Scientist: An arginine on a helix of our target, a TetR family transcriptional regulator from Actinomycetes, pairs with an aspartate of a 68-residue minibinder.

The target is: MATRRAATESSDGAGGGARRGTERVRKLLLAAEKVFAAEGYHGATMRQLADAAGVGVSLLVYHFGTKERLYYEIFAHRQYINERRHERLRAVTDLDRPEALDEIVAAFIDPVLALHDDPDDVWFARLVLREAADPSSQQRRVLSDLFDPMAREFIDALRRVLPGKPEGFHEWAYLFSVGVLTQSSFDTRIDSLATTPLKSADKRAFLHAYITAALRHG

The starting binder is: MTDDEVEDMLAALTDEYVRAARAVKRDATPENERRLREATGRILRAMLDNGFSDDEIATKFDRMQAYV

This is the structural model for those sequences.
Amino acid sequence: MATRRAATESSDGAGGGARRGTERVRKLLLAAEKVFAAEGYHGATMRQLADAAGVGVSLLVYHFGTKERLYYEIFAHRQYINERRHERLRAVTDLDRPEALDEIVAAFIDPVLALHDDPDDVWFARLVLREAADPSSQQRRVLSDLFDPMAREFIDALRRVLPGKPEGFHEWAYLFSVGVLTQSSFDTRIDSLATTPLKSADKRAFLHAYITAALRHG
Amino acid sequence: MTDDEVEDMLAALTDEYVRAARAVKRDATPENERRLREATGRILRAMLDNGFSDDEIATKFDRMQAYV
């Protein structure tokens, strides 16, 4: 469980349903999420965060204490996405089937891609991918606390369905797959390179096929 | 209070805040979170009581993050 709380002076993340304080904190987190997604961890200032949330800096500081705590809480609030990945991964059975790898890749990719399809979630999708690509991310505990347990489960699943690969393959292949997912979500230049309009629906199918083929045949 | 006395007080409160924030970063127990909340409140109150603007408070807290 990663809910700790995070918790600043207000409880959070848990509690017993929506309360006035919990809803206010949720709104602050959603506003901050957009700022961090646009500016990055280091580029976001307390002033920008307070302005986006529509509150004075005093209130923001009172609730979270530090910029890093506020940032961590955004990811902790959305940890249910990783629970979906766990559930889908654990639903993959009969690992000798050729379809098992496709299902593992879908469990890895689809919950993240689904965030891009919902206007309420798109900023978080951008933030996750930005944090995953940020060289300074090891200075924060977000990936290590909230994502690395899931990463280890995927690597272990890959090892079980692809047992004939060289030592180190599964770890590097996971990392490369994260890079493909990140780049495909962050790159805006591809439309200027295309000779015909590209369809967003095709991106999802091509991404799945590309990653699966690389894992199966690399 | 003189400007020097305010600066000395804020320096001491900054040290308390940074220690508390580092403690939470190492281990976010309820006790460590309580200490951070209290240290945050003290420095925030001291700044408000001495007439610091919202912008000055934002700048102070942004700068303190470098030490956490």

Colleague: That is target R47, facing binder helix 3. All structures and binding changes here are computed, with no measurement to confirm them.

Scientist: In the first round, does the binder mutation Q65->N enhance affinity, reduce it or leave it alone?

Colleague: It sharply reduces predicted affinity. Q65, in helix 3, lies against target T66 and K67 and hydrogen-bonds to the K67 backbone. Asparagine is one carbon shorter and may not reach, though the variant cannot be placed reliably enough to tell.

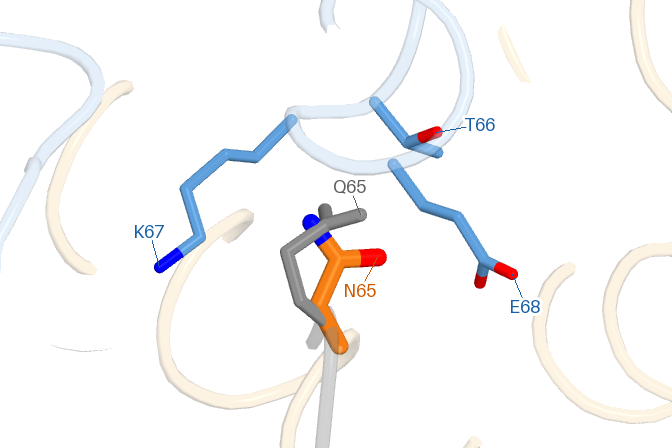
Q65->N near target T66, K67 and E68, with the old side chain gray, the new one orange and target residues blue. The close-ups each come from a single predicted structure, whose polar contacts are dashed; the text counts only contacts that most of the models share.

Scientist: What should E33->S do to complex formation?

Colleague: It is predicted to have little effect. Serine gives up a salt bridge from helix 2 to target R69, so that pairing seems dispensable. The starting binder remains the working design.

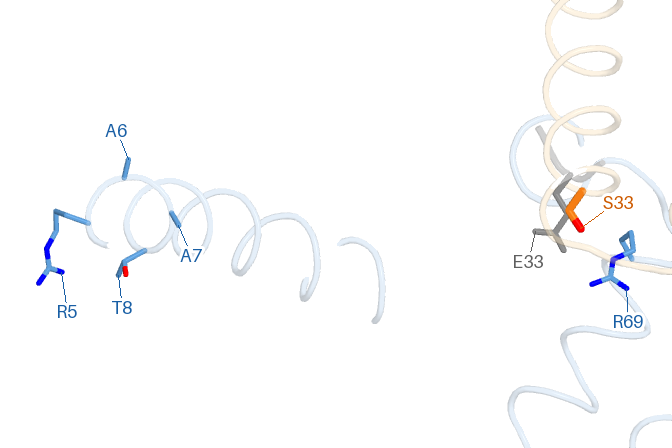
E33->S with target R5, A6, A7, T8 and R69.

Scientist: Would I57->L make the binder better?

Colleague: Probably, yes, and the working design takes it up. Isoleucine in helix 3 only grazes target V57 and S58, while leucine settles against V57, perhaps because it branches farther from the backbone. Binder D54 also gains contact with target G56, although binder V24 leaves target R69.

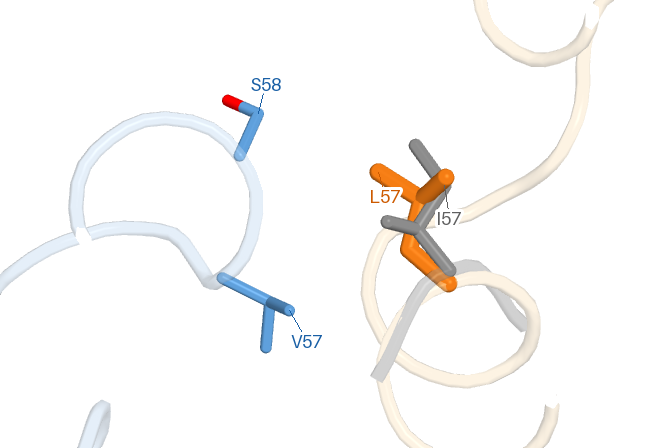
I57->L near target V57 and S58, with the old binder laid onto the new pose.

Scientist: Does T14->A reduce binding?

Colleague: No, predicted binding holds about level. Neither side chain at this helix 1 position stays in touch with the target, and T14 is retained.

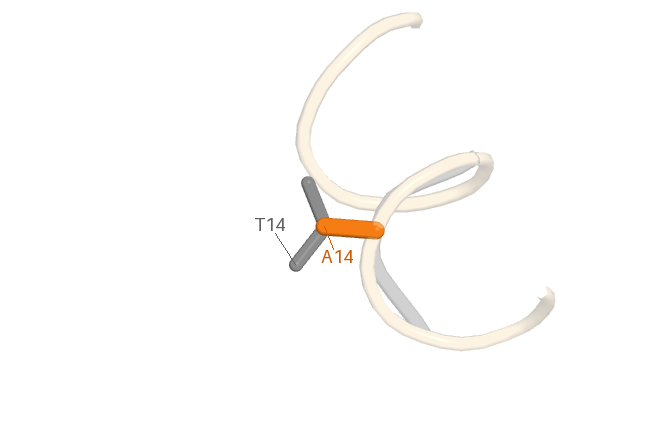
T14->A, with no target residue close enough to draw.

Scientist: Is D55->V worth pursuing?

Colleague: No, it is expected to bind far worse. D55 in helix 3 forms a salt bridge with target R47, which uncharged valine merely brushes. The pose shifts, restoring binder V24 to target R69 but parting binder D54 from target G56. The lost charge pair is the likely cost.

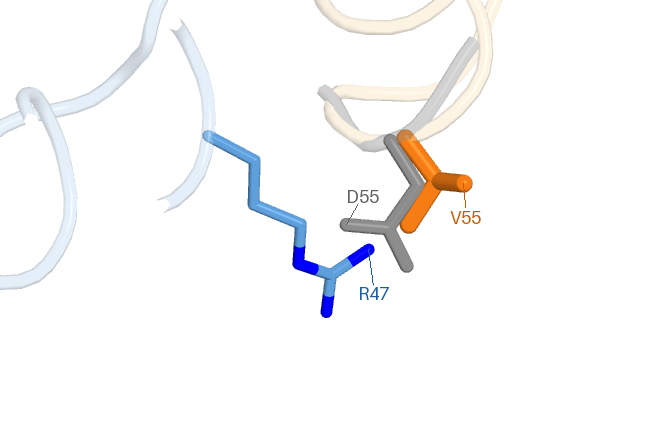
D55->V beside target R47.

Scientist: How do you rate L48->T/Q65->I for affinity?

Colleague: Strongly negative, by prediction. In helix 2, threonine loses a faint contact with target S58. Isoleucine at 65 meets target M46 and K67 in a shifted pose, without glutamine's T66 contact or backbone hydrogen bond. Either mutation could be responsible.

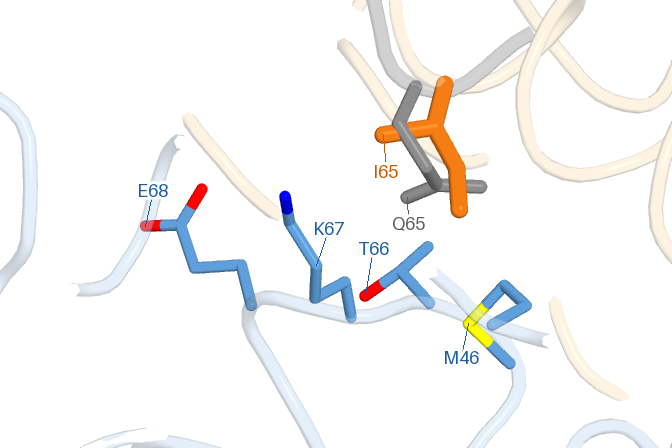
Q65->I with target M46, T66, K67 and E68.

Scientist: How would you classify D54->F/Q65->T?

Colleague: As affinity-reducing in the prediction. D54 in helix 3 rests against target G56 and V57 and hydrogen-bonds to the V57 backbone, which a phenylalanine side chain cannot do. The binder adopts a different pose, where neither new residue holds a contact. Their effects cannot be separated.

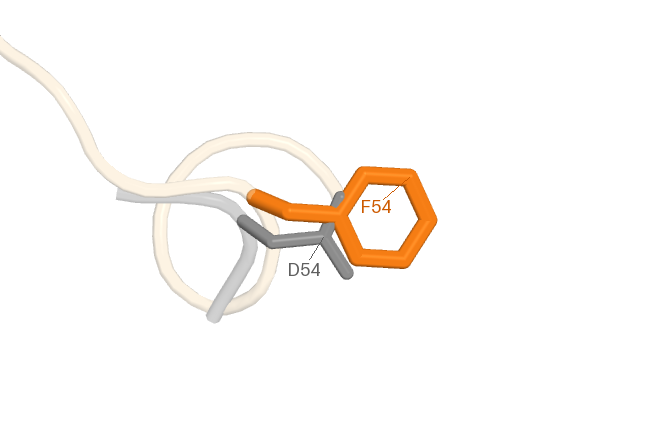
D54->F, with the old binder laid onto the new pose and no target residue close enough to draw.

Scientist: What outcome do you predict for F61->L?

Colleague: Complex formation is predicted to be strongly disfavoured. Leucine in helix 3 still touches target V61, but binder Q65 loses target T66. That modest change hardly explains the drop; perhaps the aromatic ring fills space that leucine cannot.

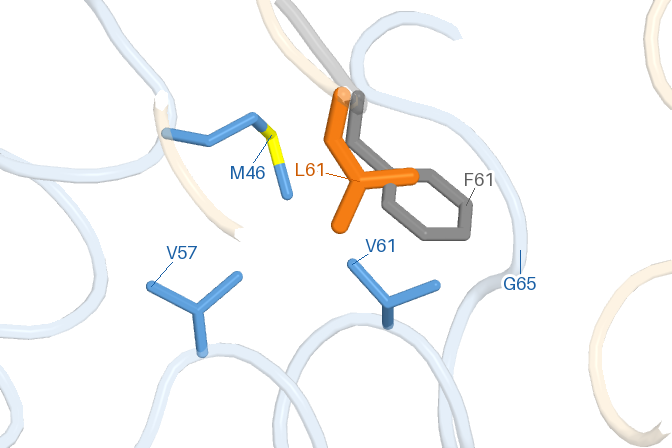
F61->L with target M46, V57, V61 and G65.

Scientist: Would A12->I/Q65->H improve the binder?

Colleague: Probably, yes, and both mutations join L57 in the working design. Histidine lacks glutamine's backbone hydrogen bond but keeps target T66 and K67 and adds M46, suggesting that its flat ring suits this patch. The pose shifts, and binder V24 regains target R69. Position 12 in helix 1 has no lasting contact either way, so histidine is the likelier contributor, though nothing isolates it.

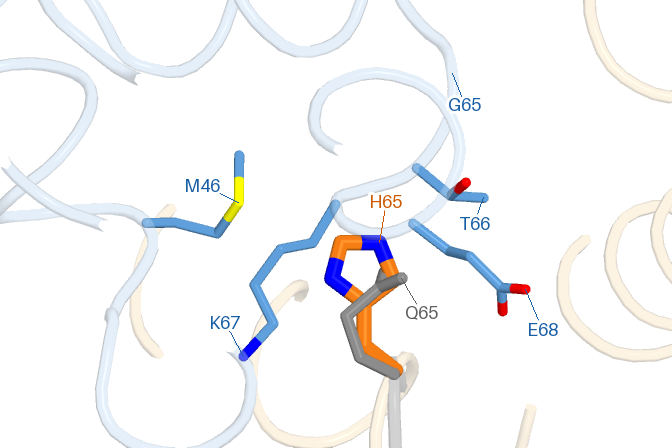
Q65->H with target M46, G65, T66, K67 and E68.

Scientist: Does K25->M/T40->L weaken binding?

Colleague: Yes, computed binding falls steeply. K25 in helix 1 forms a salt bridge with target E68, whereas neutral methionine only skims target R141. In helix 2, the bulkier leucine meets target G65 instead of V61. Binder Y17, V24 and L36 also lose their respective interactions with target G65, R69 and T66. Lost charge, added bulk or both may be at fault.

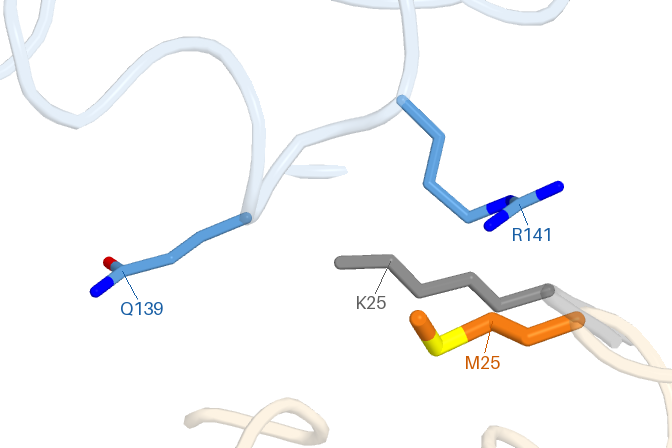
K25->M near target Q139 and R141, with the old binder laid onto the new pose.

Scientist: Is L36->R worth following up?

Colleague: No, its predicted binding is much worse. L36 in helix 2 sits against target T66, and the arginine variant has no dependable pose. A long, charged side chain may fit poorly in that space.

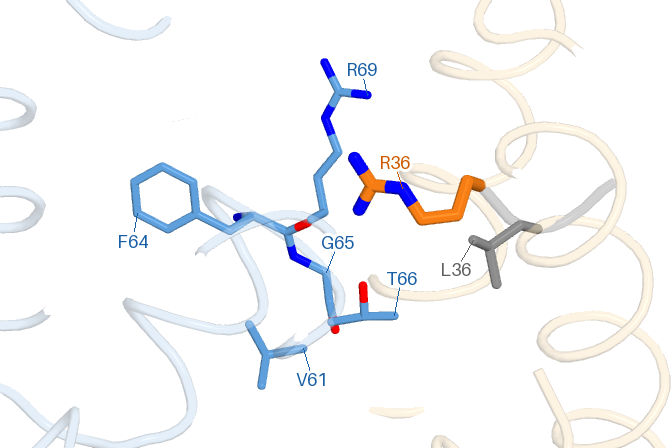
L36->R with target V61, F64, G65, T66 and R69.

Scientist: Is I43->V/D55->E positive, negative or null for affinity?

Colleague: Negative, with a large predicted loss. Glutamate keeps the salt bridge to target R47, and position 43 in helix 2 has no persistent contact before or after. Binder V24 loses target R69, but the contacts explain little. The longer acid may fit badly, or valine may loosen the binder's own packing.

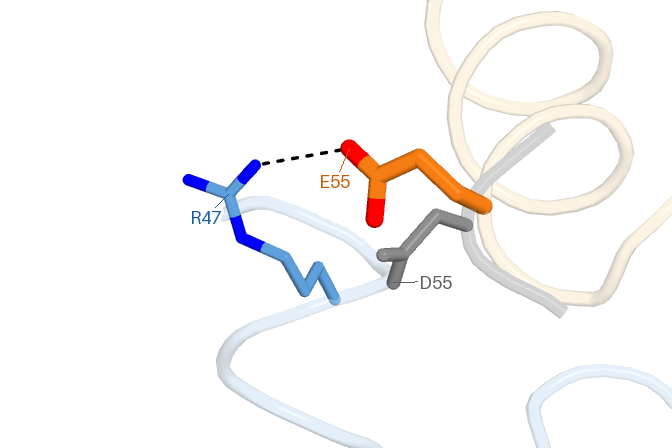
D55->E beside target R47.

Scientist: How does T14->A classify on the present working design?

Colleague: Neutral again, according to the prediction. Position 14 still makes no stable target contact with either side chain, and threonine stays.

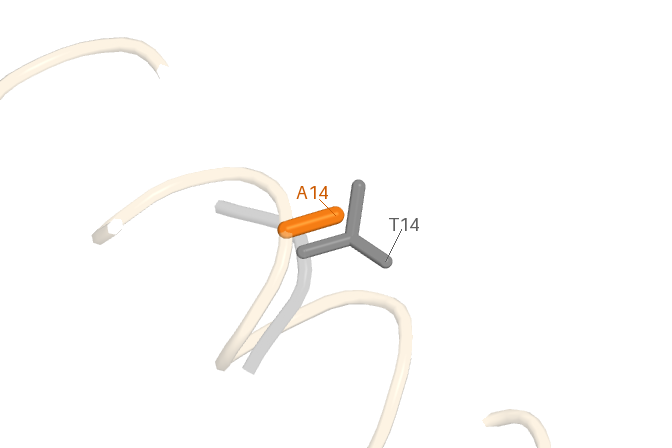
T14->A, with no target residue near enough to show.

Scientist: How should Y17->F/L44->K affect complex formation?

Colleague: It is predicted to be heavily disfavoured. Y17 in helix 1 hydrogen-bonds to the backbone of target G65, and L44 in helix 2 nestles against target S58 and Y62. Removing the tyrosine hydroxyl or putting a charge in leucine's place could each hurt, but the variant's pose is too uncertain to say.

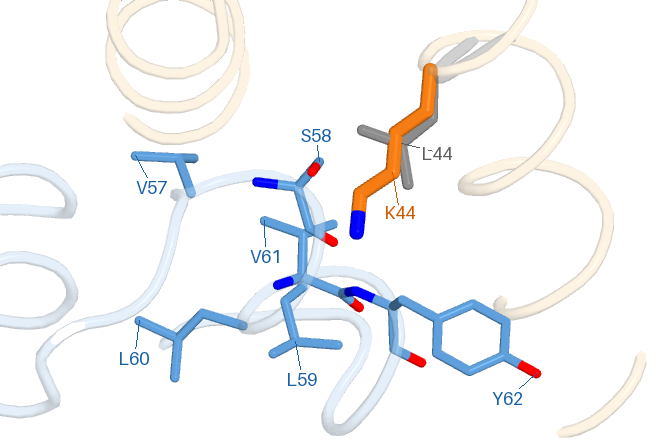
L44->K with target V57, S58, L59, L60, V61 and Y62, the variant laid onto the earlier design's pose.

Scientist: Would D54->I/D55->W make a better binder?

Colleague: Probably not; it looks far worse. In the working design both aspartates form salt bridges with target R47, and D54 also hydrogen-bonds to R47 and the target V57 backbone. The hydrophobic replacements hold no contacts and the binder sits differently, plausibly because the arginine has lost both partners.

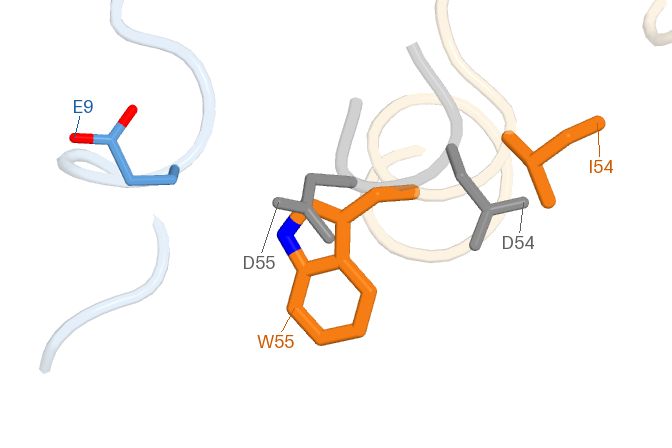
D54->I/D55->W with target E9, the old binder laid onto the new pose.

Scientist: Does A21->G reduce binding?

Colleague: No, modelled binding is about the same. Both residues at this helix 1 position just graze target T66. Binder T40 gains target G65, while binder K25 loses its salt bridge to target E68 and binder A58 leaves target M46. The mutation is not carried forward.

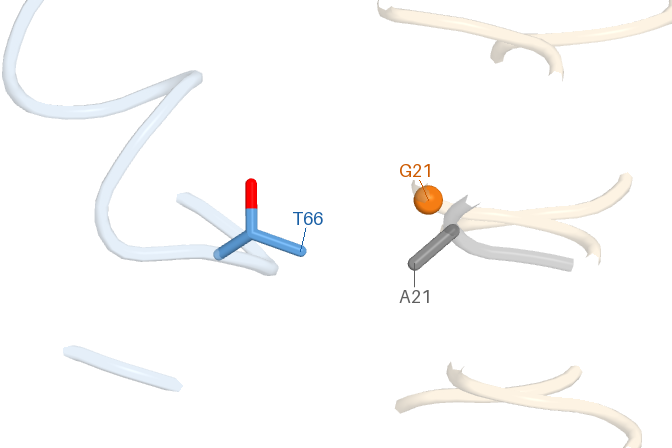
A21->G beside target T66.

Scientist: Which design is best overall?

Colleague: The one carrying A12->I/I57->L/Q65->H, predicted to be far better than the start: MTDDEVEDMLAILTDEYVRAARAVKRDATPENERRLREATGRILRAMLDNGFSDDELATKFDRMHAYV

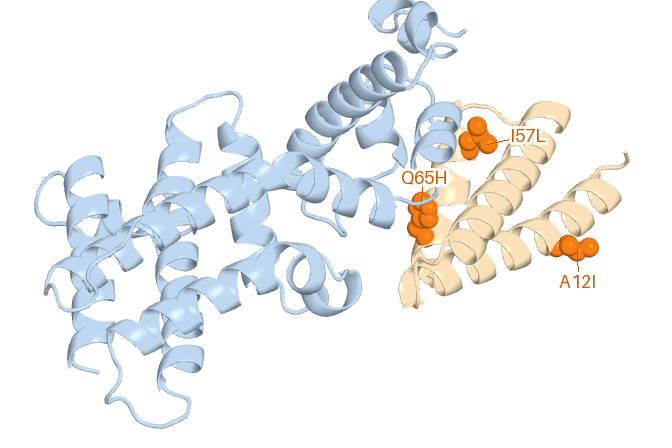
The final complex, with the target pale blue, the binder pale orange and side chains that differ from the start as orange spheres.

Scientist: So what does this target want from a binder?

Colleague: The predictions favour an interface led by helix 3: aspartates at 54 and 55 facing target R47, leucine at 57 against target V57 and S58, and phenylalanine at 61 on target V61. Histidine at 65, introduced together with I12, spans target M46, T66 and K67. Binder A58 and D62 also contact the target around M46, but are never varied.

On the other helices, they favour keeping leucine at 36 and, on the weaker evidence of paired mutations, the hydroxyl of Y17, a compact T40 and a hydrophobic L44. Binder positions 14, 21 and 33 tolerate the smaller residues tried, and the salt bridges to target E68 and R69 each seem expendable. The changes to avoid are hydrophobic replacements for the aspartates facing R47, leucine at 61, asparagine at 65, and a positive side chain at 36 or possibly 44.